# A Nanobody Interface with an Anti-Sigma Factor Antagonist

Our target was an anti-sigma factor antagonist from Planctomycetota.

Target sequence: MAAGQRRLDIEEVGDVTVARFLDKKILDENNIQMIGNQLFGLVDEDGRKKIVLDFANVEYLSSAALGKLITMNNKVKAAKGKLRLCNIRPEILEVFTITKLNKVLDIKPDQDQALAGL

Starting nanobody, numbered sequentially along the chain: QVQLQESGGGLVQAGGSLRLSCTTSGRTSSIDTVSWFRQAPGEEREFVGAIILGIGFTDYADSVKGRFTISRDNAKNTFYLQMNSLKTEDTAVYYCAAKLTPGRPTVGSYDYWGQGTQVTVSS

All structures and binding effects were computed predictions, not measurements.

## CDR2 and CDR3 at the target's helices

The first mutant carried Ile52→Trp/Pro102→Leu. In the binder's CDR2, Ile52 had only grazed target Ser63 and Thr99, while Pro102 in CDR3 rested against target Ser62 and Val95. If I had to sum up the prediction, I'd say far better.

Trp52 spread across target Ser63, Val95, Ile98 and Thr99. Leu102 met target Leu61, Ser62, Ser63, Leu66 and Val95, and hydrogen-bonded to Leu61 backbone to backbone. Larger nonpolar side chains probably filled this surface better, and leucine has the backbone NH that proline lacks, though neither replacement was tested alone. Both were kept in the reference, the best design so far.

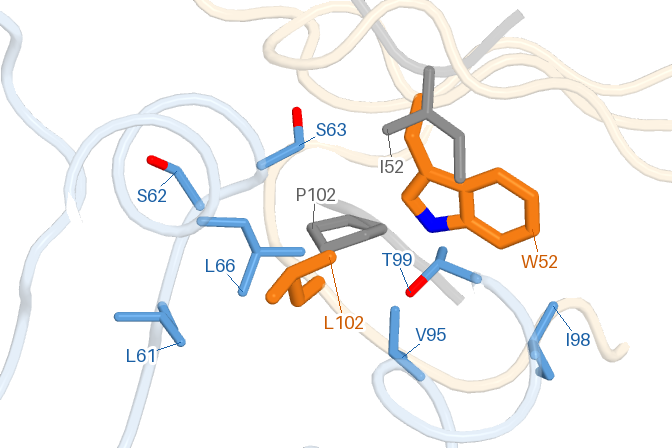
Ile52→Trp/Pro102→Leu, with old side chains gray, new ones orange, and target residues including Leu61, Ser63 and Val95 blue. Only one of the repeated predictions is pictured each time, with dashes for its possible hydrogen bonds; a bond that most other predictions lack is treated as absent in the text.

Next came Gly54→Met/Asp59→Tyr. The backbone of Gly54 had hydrogen-bonded to target Ser63, and Asp59 lay against target Ile98. Modelled in complex, this mutant seemed a much weaker binder. Both contacts survived and Met54 reached target Ala64, but binder Asp32 lost its backbone hydrogen bond to Ser63. Perhaps the added bulk crowded that corner.

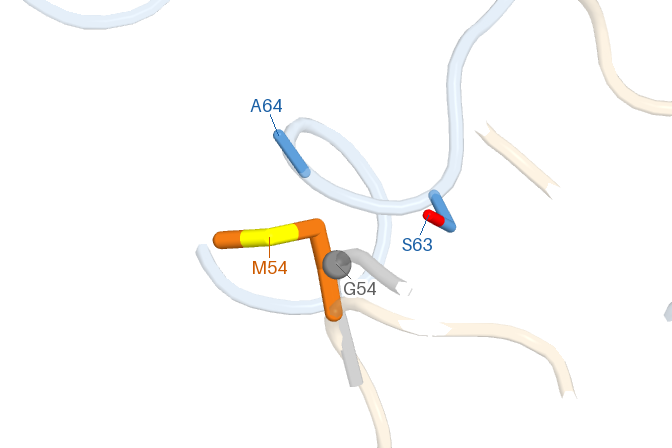
Gly54→Met beside target Ser63 and Ala64.

Trp52→Ile/Phe57→Leu removed the broad tryptophan ring, along with a phenylalanine touching target Thr99 and Lys100. The pair appeared to impair predicted binding severely. Leu57 still met Thr99, but Ile52 hardly reached the target, and binder Leu102 lost its hydrogen bond to target Leu61. The tryptophan may therefore have helped seat CDR3 as well.

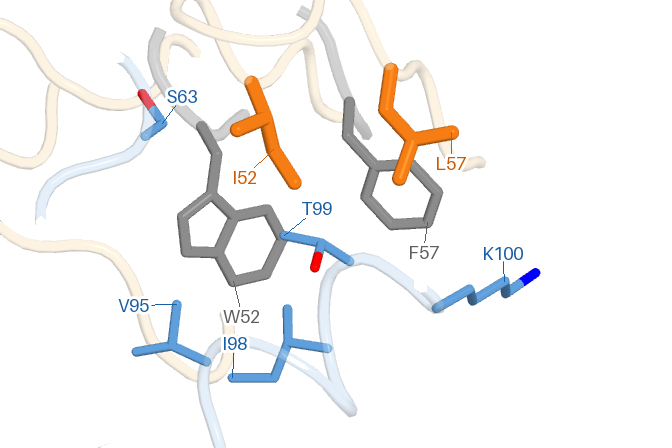
Trp52→Ile/Phe57→Leu near target Ser63, Ile98, Thr99 and Lys100.

Trp52→Val/Leu102→Ile changed two residues that shared target Ser63 and Val95. Owing to these replacements, the modelled complex weakened greatly. Val52 merely brushed Ser63, and Ile102 kept target Ser63, Leu66 and Val95 but let go of Leu61 and Ser62. Being hydrophobic was apparently insufficient without the size and shape to match.

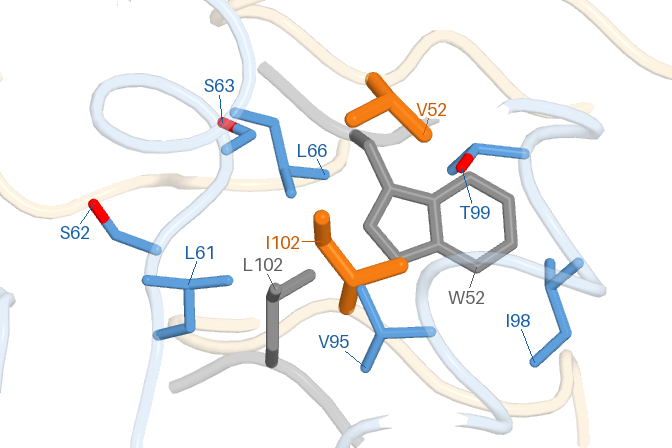
Trp52→Val/Leu102→Ile among target Leu61, Ser63, Leu66 and Val95.

## CDR3 between the target's loop and Glu94

In Leu102→Lys/Arg104→Tyr, the leucine had nestled among target Leu61, Leu66 and Val95, and the arginine had formed a salt bridge with target Glu94. The binder bearing this pair was predicted to stick far less well than the reference. No reliable bound arrangement emerged, but burying a charge while giving up a salt bridge would plausibly be costly.

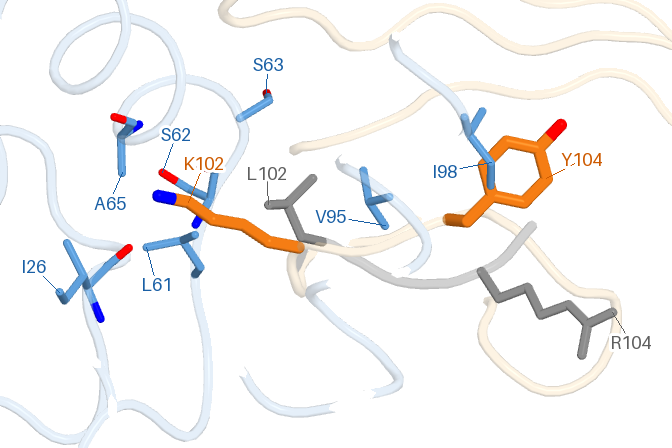
Leu102→Lys/Arg104→Tyr laid onto the reference's pose, near target Leu61, Ser63, Val95 and Ile98.

Thr101→Ser took a methyl group from a binder residue touching target Leu27 and Tyr60. The computed change in binding was an increase. Ser101 kept only Tyr60, while binder Arg104 gained contact with target Glu91. The smaller side chain may have let CDR3 settle differently, although the contacts offered no clear explanation. This mutant became the reference.

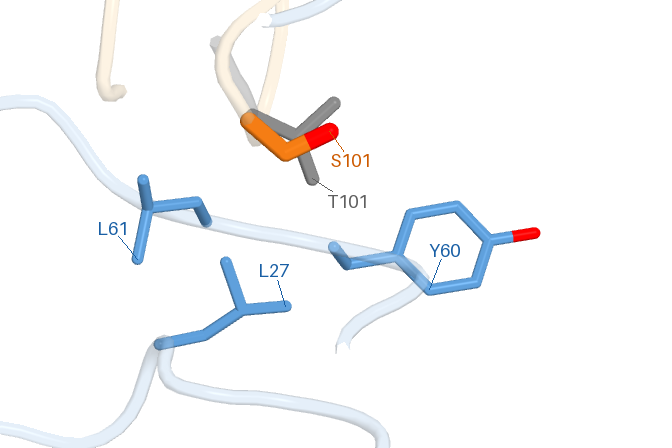
Thr101→Ser beside target Leu27, Tyr60 and Leu61.

## Polar contacts around target Ser63

Over in CDR1 came Asp32→Asn. The aspartate had touched target Ser62 and made a network of hydrogen bonds with Ser63, including its backbone. Summed up briefly, the prediction was much worse. The mutant could not be placed on the target with confidence. Since asparagine is nearly the same size, I'd suspect the lost charge or accepting oxygen.

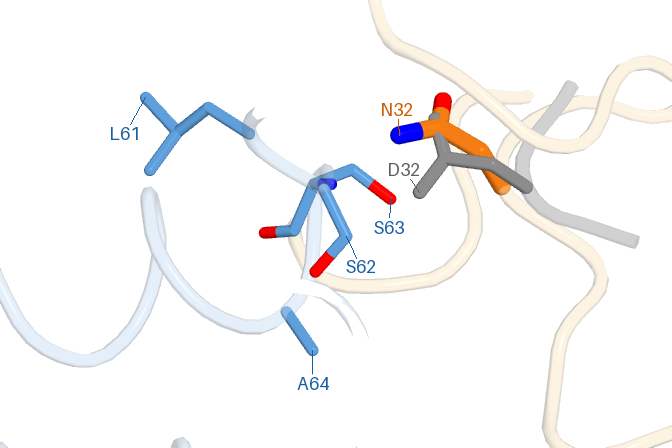
Asp32→Asn near target Ser62, Ser63 and Ala64.

Gly54→Asn/Arg104→Gln altered the glycine bonded to target Ser63 and the arginine lying against target Glu91 and Glu94. When modelled with the target, this mutant looked far weaker. Its position was uncertain, so crowding at the former glycine and loss of the positive charge remained only possibilities.

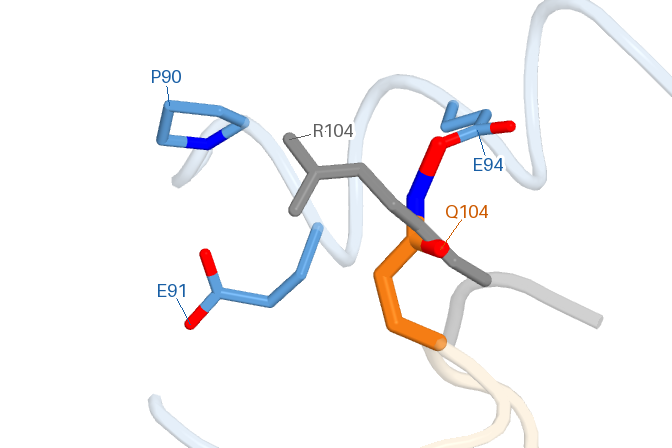
Arg104→Gln near target Pro90, Glu91 and Glu94.

## The hydrophobic patch and its rim

With Leu102→Ile/Arg104→Lys, we returned to the leucine beside target Leu61 and the arginine paired with target Glu94. These replacements appeared to reduce predicted binding. Ile102 kept the leucine's contacts and added target Ile92. Lys104 touched both glutamates without forming the salt bridge, and the backbone of binder Asp32 lost its bond to target Ser63. Positive charge alone may not substitute for arginine's reach and geometry.

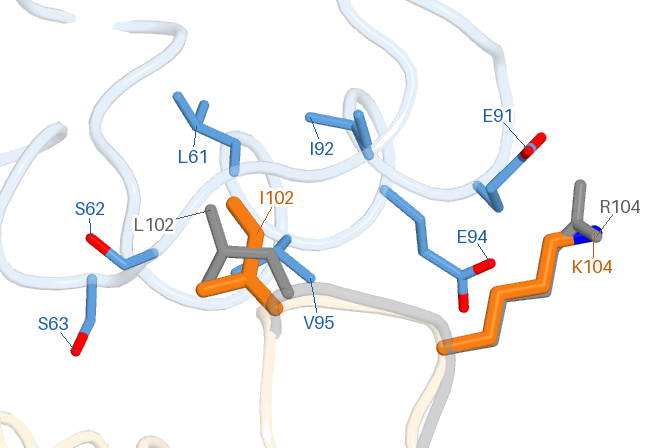
Leu102→Ile/Arg104→Lys among target Leu61, Glu91, Ile92 and Glu94.

Leu102→Met/Pro105→Trp changed the same leucine and a proline resting on target Ile98. As a result, the computed complex weakened sharply. Both new residues kept their predecessors' contacts, but elsewhere binder Ile55 left target Thr99, binder Arg104 fitted less closely against target Glu94, and the Asp32 backbone bond disappeared. The new side chains may have nudged the whole binder.

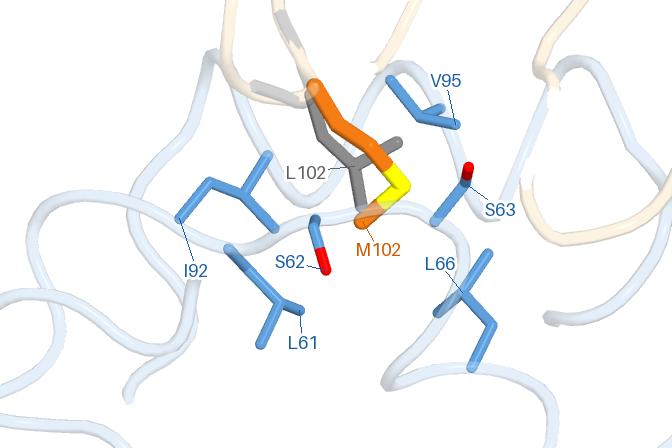
Leu102→Met among target Leu61, Leu66, Ile92 and Val95.

In Phe57→Leu/Arg104→Lys, the old residues had met target Thr99 and the two glutamates, respectively. This binder was expected to hold on less well than the reference. Leu57 retained Thr99, though binder Ile55 lost it, and lysine again made no salt bridge. That repetition suggested the bridge mattered, without isolating it.

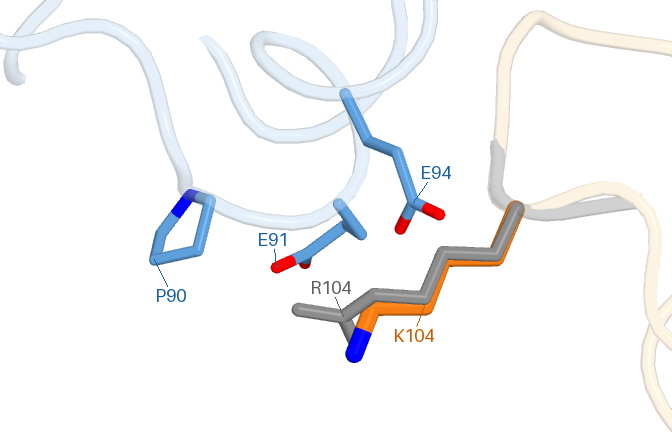
Arg104→Lys near target Pro90, Glu91 and Glu94.

Leu53→Gln/Leu102→Phe involved one leucine that scarcely met target Ser63 and another seated against target Leu66 and Val95. The predicted change in binding was a large decrease. The modelling gave no dependable complex. A rigid ring might have been too bulky at position 102, but the glutamine could also have disturbed CDR2.

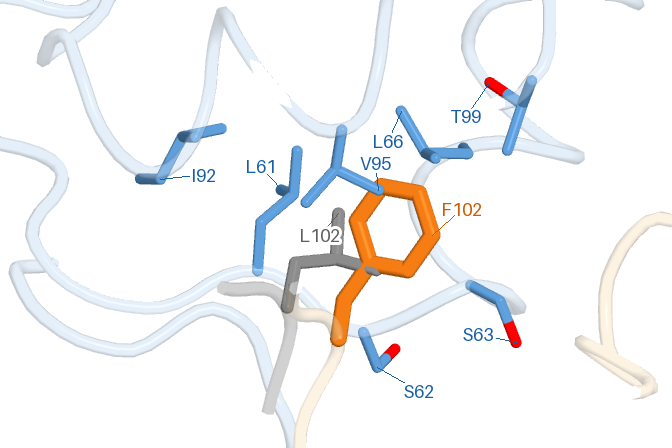
Leu102→Phe among target Leu61, Leu66, Ile92 and Val95.

Then Arg104→Tyr came alone, replacing the charged partner of target Glu94. My summary of that prediction would be far worse. Tyr104 touched target Glu91 and Val95 but left Glu94, and binder Asp32 lost its backbone bond. Here the effect belonged to position 104, probably because a neutral ring could not supply the salt bridge.

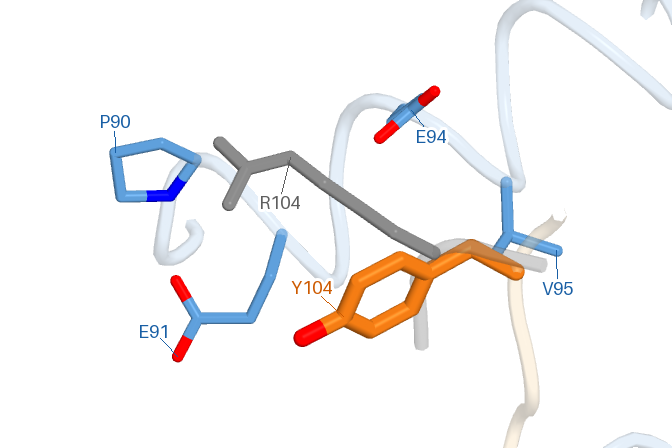
Arg104→Tyr near target Glu91, Glu94 and Val95.

## The binder loops converging on target Ser63

Trp52→Thr/Gly103→Leu replaced the ring spanning target Ser63, Val95, Ile98 and Thr99, plus a glycine that skimmed target Glu91 and Val95. In the model, this mutant seemed a far poorer binder. It had no trustworthy placement. Threonine probably left the tryptophan's surface uncovered, and leucine may have strained CDR3.

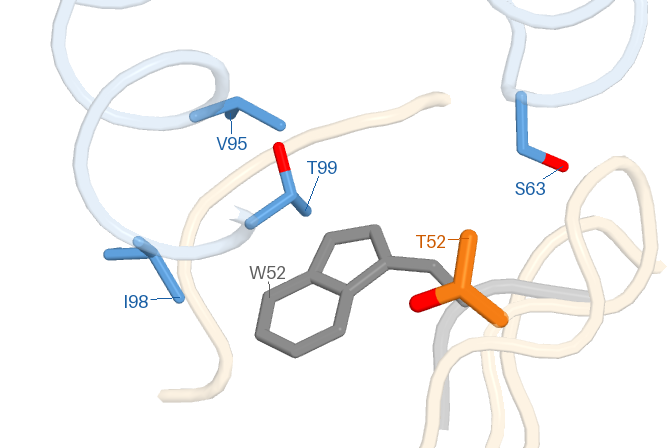
Trp52→Thr facing target Ser63, Val95, Ile98 and Thr99.

Ile55→Met/Leu102→Gln changed two neighbours of target Leu66, with the isoleucine also touching target Thr99. Together they appeared to damage predicted binding badly. The bound geometry was unresolved, but a polar amide among nonpolar target residues seemed a likely liability.

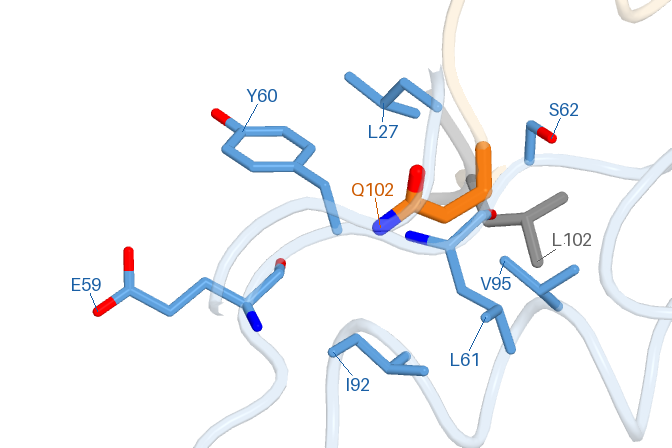
Leu102→Gln near target Tyr60, Leu61, Ile92 and Val95.

Asp32→Thr revisited the aspartate hydrogen-bonded to target Ser63. Owing to this single replacement, the predicted complex became much weaker. Again no convincing pose was found. Threonine, like asparagine, is polar but neutral, which suggested that the carboxylate itself mattered.

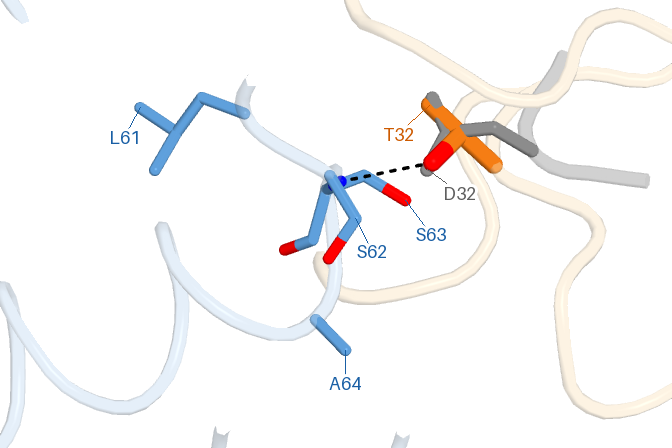
Asp32→Thr near target Ser62, Ser63 and Ala64.

## The whole interface

The best design overall carried Ile52→Trp/Thr101→Ser/Pro102→Leu and was predicted to bind far better than the start.

Final sequence: QVQLQESGGGLVQAGGSLRLSCTTSGRTSSIDTVSWFRQAPGEEREFVGAIWLGIGFTDYADSVKGRFTISRDNAKNTFYLQMNSLKTEDTAVYYCAAKLSLGRPTVGSYDYWGQGTQVTVSS

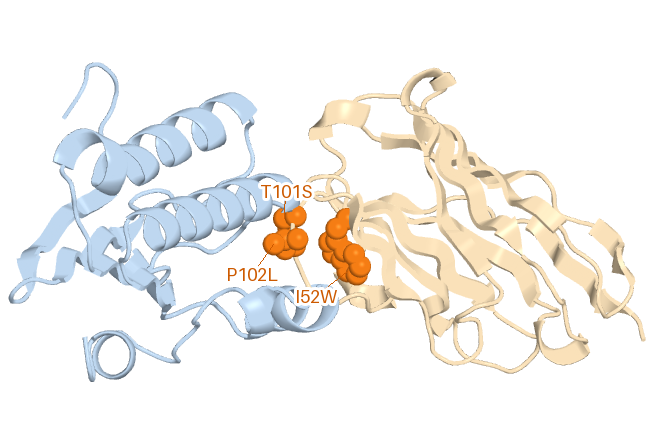
The final complex, with the target pale blue, the binder pale orange, and the side chains of Ile52→Trp/Thr101→Ser/Pro102→Leu as orange spheres.

So what did this target want? The predictions favored a closely fitted hydrophobic centre, with binder Trp52 covering target Val95, Ile98 and Thr99, and binder Leu102 meeting target Leu66 and bonding to the backbone of Leu61. That evidence came entirely from paired replacements, as did the thinner case for keeping binder Gly54, Ile55, Phe57 and Pro105.

Single replacements spoke more directly. On the binder, they favored aspartate at 32 for target Ser63, arginine at 104 for target Glu94, and serine over threonine at 101. The changes to avoid, by these predictions, were neutralizing either charged anchor and, more tentatively, using lysine at 104, shrinking 52, enlarging 54, or giving 102 a polar or differently shaped side chain.